# Mutating a minibinder against the Actinomycetes mini-circle protein

The starting design is a 90-residue helical minibinder that lays its third and fourth helices across a mostly helical face of the mini-circle protein from Actinomycetes. All structures and effects described here are model predictions, untested by experiment.

Target sequence: MRGPGAELAARSVEPSTLSLLGLVRHLADVERRWFRQVLAGQDAPPRFSSAVNPDGDFDGATPEAAEEAWQVWRDEVAFADQFASEAPDLDVSGHDDWRGEVSLRWVLVHLVEEYARHNGHADLLRERIDGAIGV

Starting binder: MSKSREEMKELFEELKKMIQSGNYNEEELKSVLEKLMSQPDFPEAFEEFFEEIFELLKSGGLNVVRIFLIMARKQFRRIIQFPEDIEDLQ

Backbone model:
Amino acid sequence: MRGPGAELAARSVEPSTLSLLGLVRHLADVERRWFRQVLAGQDAPPRFSSAVNPDGDFDGATPEAAEEAWQVWRDEVAFADQFASEAPDLDVSGHDDWRGEVSLRWVLVHLVEEYARHNGHADLLRERIDGAIGV
Amino acid sequence: MSKSREEMKELFEELKKMIQSGNYNEEELKSVLEKLMSQPDFPEAFEEFFEEIFELLKSGGLNVVRIFLIMARKQFRRIIQFPEDIEDLQ
Repeated sequence: MRGPGAELAARSVEPSTLSLLGLVRHLADVERRWFRQVLAGQDAPPRFSSAVNPDGDFDGATPEAAEEAWQVWRDEVAFADQFASEAPDLDVSGHDDWRGEVSLRWVLVHLVEEYARHNGHADLLRERIDGAIGV
Repeated sequence: MSKSREEMKELFEELKKMIQSGNYNEEELKSVLEKLMSQPDFPEAFEEFFEEIFELLKSGGLNVVRIFLIMARKQFRRIIQFPEDIEDLQ
């Protein structure tokens, strides 16, 4: 039986390095950066990418990494949603070394945009894997 | 314009009216968003309507923006199709 890890790691749109598992890892790091690191002020370096390997989220997306990627994504989403649910308003701010001061409003809208874009990538990848159109 | 794109225009207008009027509950908002985000060309339509969606999100309260993100994550999870998610849908 083909496990979901191998399916998710497939790079089905050549020459792109995109894979479904890579997108899971990427979005986990995006959630972590904006909520845990920037808004909550924690020492929370990315889980999958790094300064040494900026593409580690996609390069490390092997079938064996599937369950970790899934769990990390769920953990970062749970943290992000709890942070947003407890916030007094959308003007709560954090500091990003590159962008400077950003608000919860900006972070939430930015993440909606990130998911919309990558859901399009994910639909294409899924279609090539099993012929599904992301219904 | 495709039928999917026409349906999305109608859903965007419904969403705008809901948020501007405040005449909705969370279930109604989630229902419209689920229909919208599940459309095959939603990512392209999001780019086309970006400024309109962006202004809507900027004007919406915290719960509106949170629900948008929750629904976007839900759509992502459905496309990925982890085995646990398939079992949960049954």

Binder helix 3 covers the target's V109, V112 and E113. Helix 4 runs from target L90 past Y115 to R126, with binder R73 forming a salt bridge to target E31 along the way. Each step mutates the reference, meaning the best binder so far.

## Step 1

L to V at position 69 shortens a helix 4 residue touching target L111, V112 and Y115. It comes with R to W at position 78, which has no stable contact.

Predicted binding is weaker, so the reference stays. V69 reaches target L108 and L111 but loses V112 and Y115, suggesting that valine is too short for this patch.

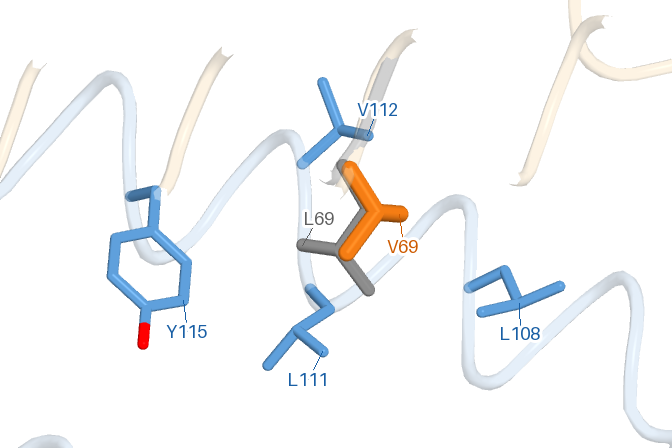
L to V at position 69, with the old side chain gray, the new one orange, and target L108, L111, V112 and Y115 blue. Here and below, any dashes link polar atoms that lie close in one sampled model; a bond that most other predictions lack is treated as absent in the text.

## Step 2

The mutations are K to V at position 58, beside target R105, and F to R at position 76, whose ring sits among target L23, V24, L27, W73, Y115 and N119.

Predicted affinity decreases sharply. R76 hydrogen-bonds to target N119 and the H118 backbone but loses L23, V24 and W73, while position 58 loses its backbone hydrogen bond to R105. Burying a charge in a greasy pocket probably costs more than the new bonds repay.

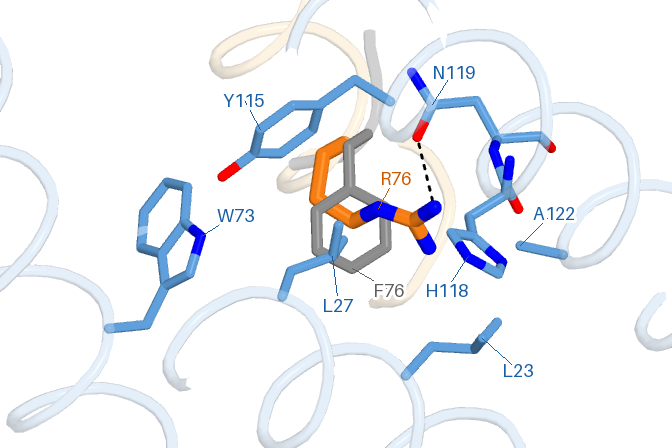
F to R at position 76, with target L27, W73, Y115, H118 and N119.

## Step 3

This step combines K to E at position 58, F to L at position 68 and Q to Y at position 81. The old residues touch target R105, V112 and R126, respectively.

The variant is predicted to bind more weakly. L68 keeps its partner, but E58 and Y81 only graze theirs, and binder I80 loses its backbone hydrogen bond to target R126. Looser contact with both arginines may be responsible.

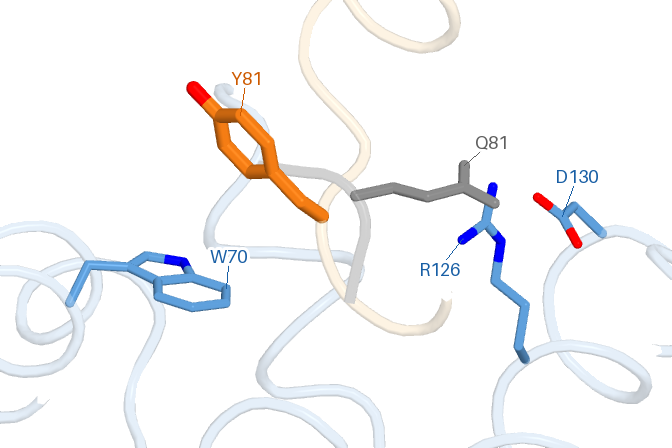
Q to Y at position 81, with target W70, R126 and D130.

## Step 4

F to L at position 46 replaces a ring lying against target V112, E113 and A116, while K to T at position 58 alters a neighbor of target R105.

Predicted binding is about the same, and neither mutation is kept. L46 merely brushes target A116, while T58 preserves the backbone bond to R105. A smaller hydrophobic residue seems tolerable at 46.

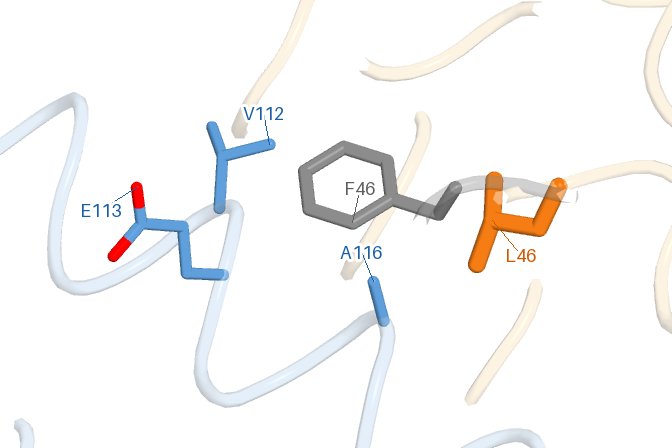
F to L at position 46, with target V112, E113 and A116.

## Step 5

F to N at position 54 removes a ring resting on target V109. Alongside come G to A at position 61 and I to L at position 70, which lightly touch target L90 and D81, respectively.

Predicted affinity is essentially unchanged, and the reference stands. N54 skims target R105, W106 and V109, A61 stays marginal, and L70 has no lasting partner. The ring at 54 appears dispensable here.

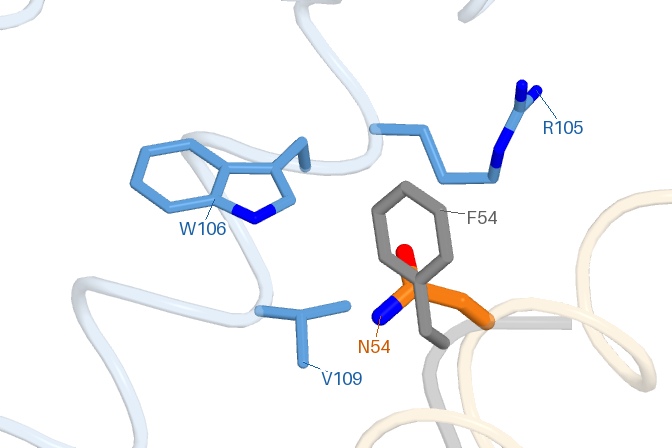
F to N at position 54, with the old binder overlaid on the new pose near target R105, W106 and V109.

## Step 6

Helix 4 receives F to M at position 68, against target V112, and F to L at position 76, in the pocket lined by target L27, W73 and Y115.

Predicted binding is stronger, and both mutations enter the reference. M68 still meets V112, and L76 keeps those pocket walls while giving up target L23, V24 and N119. Aliphatic side chains may fit more comfortably than rigid rings, though neither mutation can be credited alone.

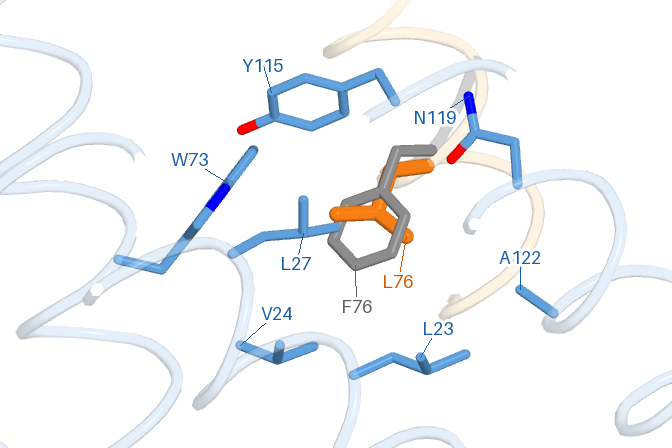
F to L at position 76, with target L23, V24, L27, W73 and Y115.

## Step 7

L to F at position 76 restores the pocket ring. With it come F to D at position 46, which touches target V109, V112 and E113, and F to G at position 82, a loop residue against target L8, A66, E67 and W70.

Predicted affinity decreases. F76 recovers its earlier contacts, but D46 and G82 hold none, so lost hydrophobic contact at those sites is a likely contributor.

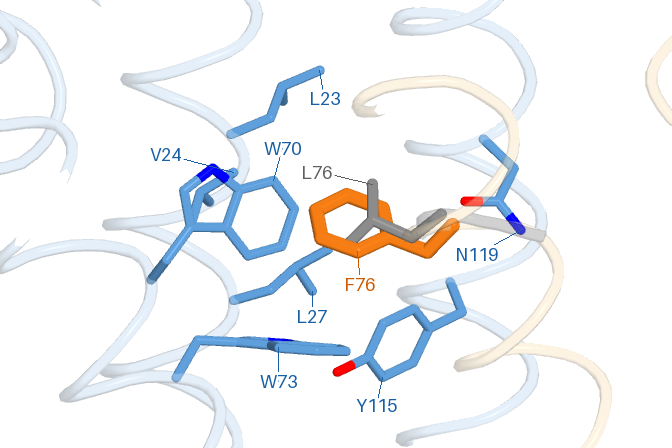
L to F at position 76, with target L23, V24, L27, W73 and Y115.

## Step 8

The mutations are P to K at position 43, beside target A116, F to A at position 46, over target V109, V112 and E113, and I to A at position 80. Binder I80 nestles among target L8, L20, V24 and W70, and its backbone bonds to R126.

This design is predicted to bind much more weakly. K43 meets target G120, A46 disengages, and A80 retains only W70. Alanine probably leaves both hydrophobic patches underfilled.

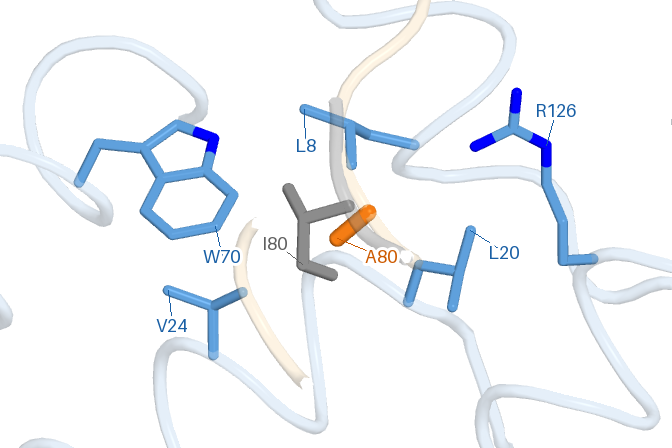
I to A at position 80, with target L8, L20, V24, W70 and R126.

## Step 9

M to Y at position 68, on target V112, joins I to Y at position 70, grazing target D81, and D to F at position 85, against target W70.

Predicted binding is weaker. Y68 keeps V112, but the other new rings find no stable partner. Binder F46 and V65 also lose target V109, perhaps because added bulk disturbs the fit.

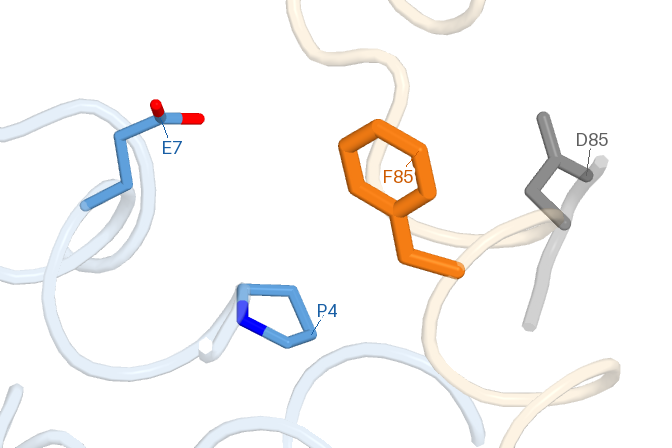
D to F at position 85, with the old binder overlaid on the new pose near target P4 and E7.

## Step 10

R to F at position 77 changes a helix 4 residue touching target W70 and W73. L to A at position 56 and L to F at position 89 affect sites without steady contacts.

Predicted affinity increases greatly, and all three mutations carry forward. F77 rests on W70, while A56 and F89 remain unengaged. Binder L57 gains contacts with target L90 and R105, including a backbone hydrogen bond to the latter. Aromatic contact with tryptophan or a resettled helix 3 could explain the gain, but their contributions cannot be separated.

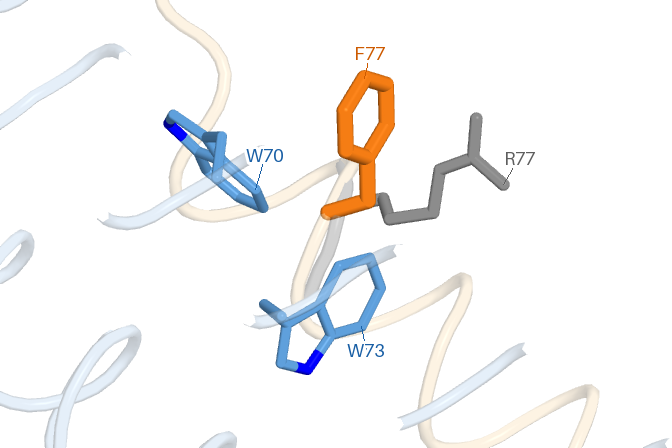
R to F at position 77, with target W70 and W73.

## Step 11

F to D at position 46, over the target's V109 patch, is combined with L to I at position 62, beside target D89 and L90, and I to V at position 80, in the target's L20 pocket.

Predicted binding is far weaker. D46 disengages, I62 keeps only L90, and V80 loses target L8 and the backbone bond to R126. Aspartate probably suits a hydrophobic patch beside target E113 poorly, and the shorter valine may add to the cost.

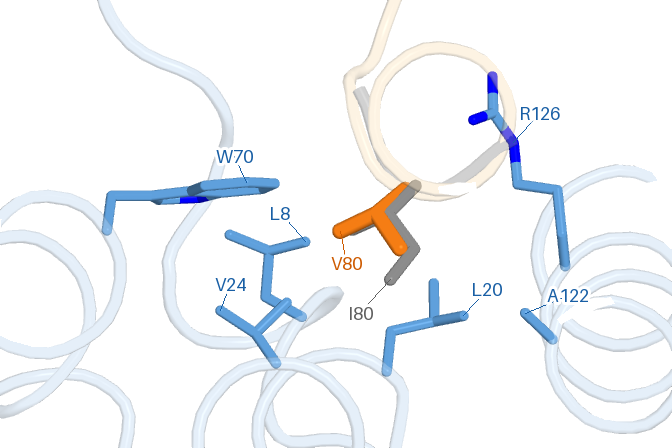
I to V at position 80, with target L8, L20, V24, W70 and R126.

## Step 12

L to V at position 62 shortens the side chain touching target D89 and L90. Q to F at position 81 replaces a loop residue whose backbone bonds to target R126.

The pair is predicted to bind more weakly. V62 loses D89, and F81 trades the hydrogen bond for contact with target W70. Either loss could matter.

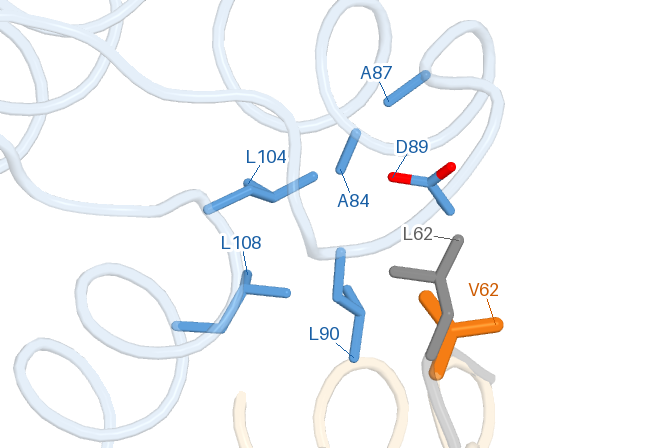
L to V at position 62, with target A84, D89, L90 and L108.

## Step 13

Here L to W at position 62, beside target D89 and L90, accompanies A to K at position 72, against target Y115 and N119, and F to Y at position 82. In this reference, binder F82 touches target E7, L8, L20, R126 and I129.

Predicted affinity decreases steeply. W62 swaps target D89 for A84, K72 adds target A116, and Y82 retains only R126. The larger, more polar side chains may be hard to accommodate at these sites.

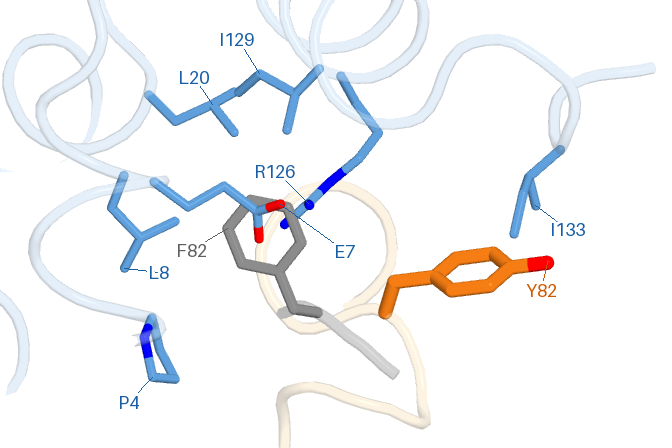
F to Y at position 82, with target E7, L8, L20, R126 and I129.

## Step 14

F to D at position 46 and F to G at position 82 remove the rings over the target's V109 and L8 patches. E to D at position 87 changes a residue with no regular partner.

Predicted binding is much weaker. D46 only grazes target E113, and G82 and D87 make no stable contact. As in step 7, losing both rings is the likely cause.

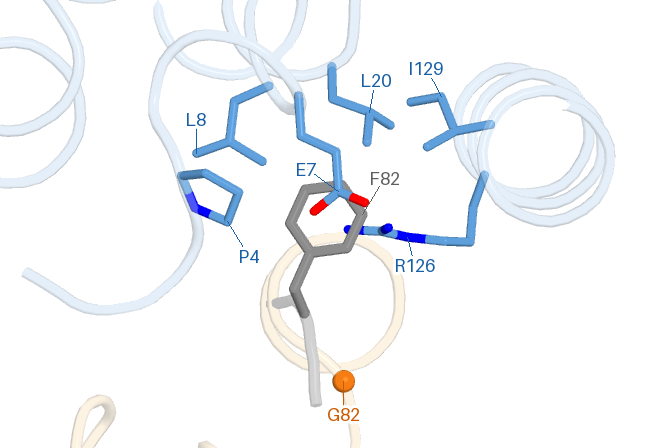
F to G at position 82, with target E7, L8, L20, R126 and I129.

## Step 15

The mutations are P to L at position 43, against target A116 and R117, L to P at position 76, among target L27, W73 and Y115, and P to M at position 83, brushing target R126.

The variant is predicted to bind far more weakly. Its placement is too uncertain to assign contacts. Proline lacks the backbone NH needed for helical hydrogen bonding, so P76 plausibly disrupts helix 4.

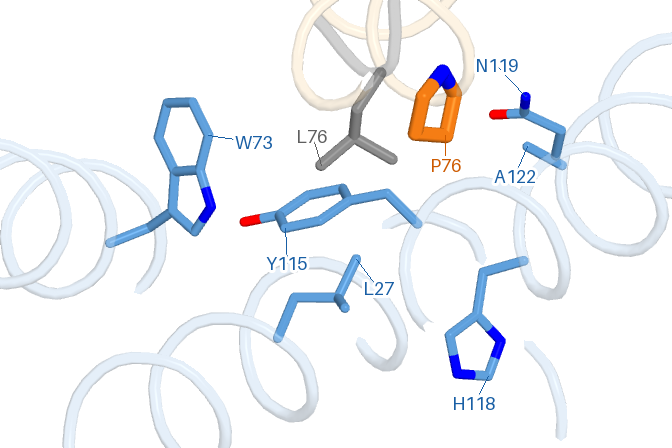
L to P at position 76, with target L27, W73 and Y115.

## Step 16

F to M at position 50 replaces a ring touching target W106, V109, H110 and E113. Q to M at position 90 changes the binder's unengaged C-terminus.

Predicted affinity holds roughly level, so the reference is retained. M50 keeps target V109 and E113, and M90 remains free. A flexible hydrophobic side chain apparently suffices at 50.

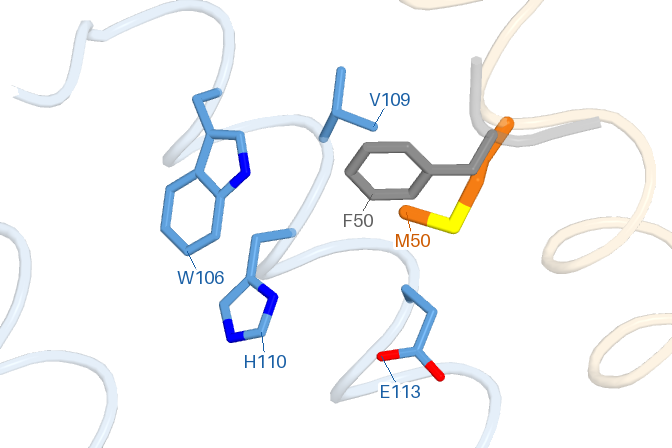
F to M at position 50, with target W106, V109, H110 and E113.

## What this target wants from a binder

The best design comes from step 10. It carries A56, M68, L76, F77 and F89, has a confidently modelled interface, and is predicted to bind much more tightly than the start.

Final binder: MSKSREEMKELFEELKKMIQSGNYNEEELKSVLEKLMSQPDFPEAFEEFFEEIFEALKSGGLNVVRIMLIMARKQLFRIIQFPEDIEDFQ

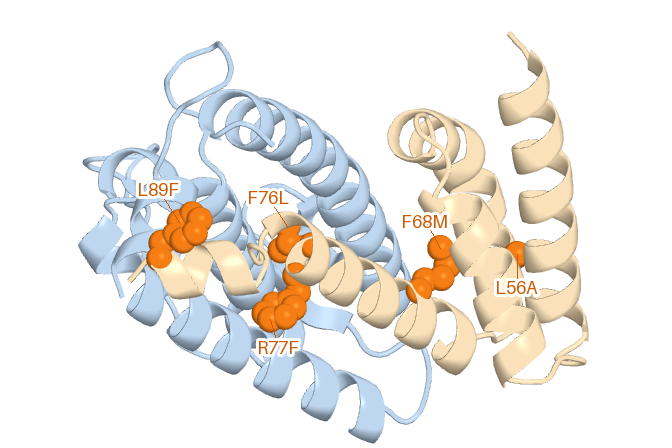
The final complex, with the target pale blue, the binder pale orange and side chains that differ from the start as orange spheres.

The predictions favor a hydrophobic face along binder helix 4: M68 and L69 over target V112, L76 among target L27, W73 and Y115, and F77 against target W70. They also favor full-sized nonpolar residues on either side, with binder F46 (or leucine) near target V112, and I80 and F82 around target L8 and L20. The best design retains L62, the R73 salt bridge and backbone bonds to target R105, N119 and R126. Binder positions 50 and 54 appear more forgiving.

The predictions disfavor arginine or proline at binder position 76, aspartate or alanine at 46, smaller residues at 69 or 80, aromatics at 81, and glycine or tyrosine at 82. Because every step changes several residues, each of these single-position preferences remains an inference.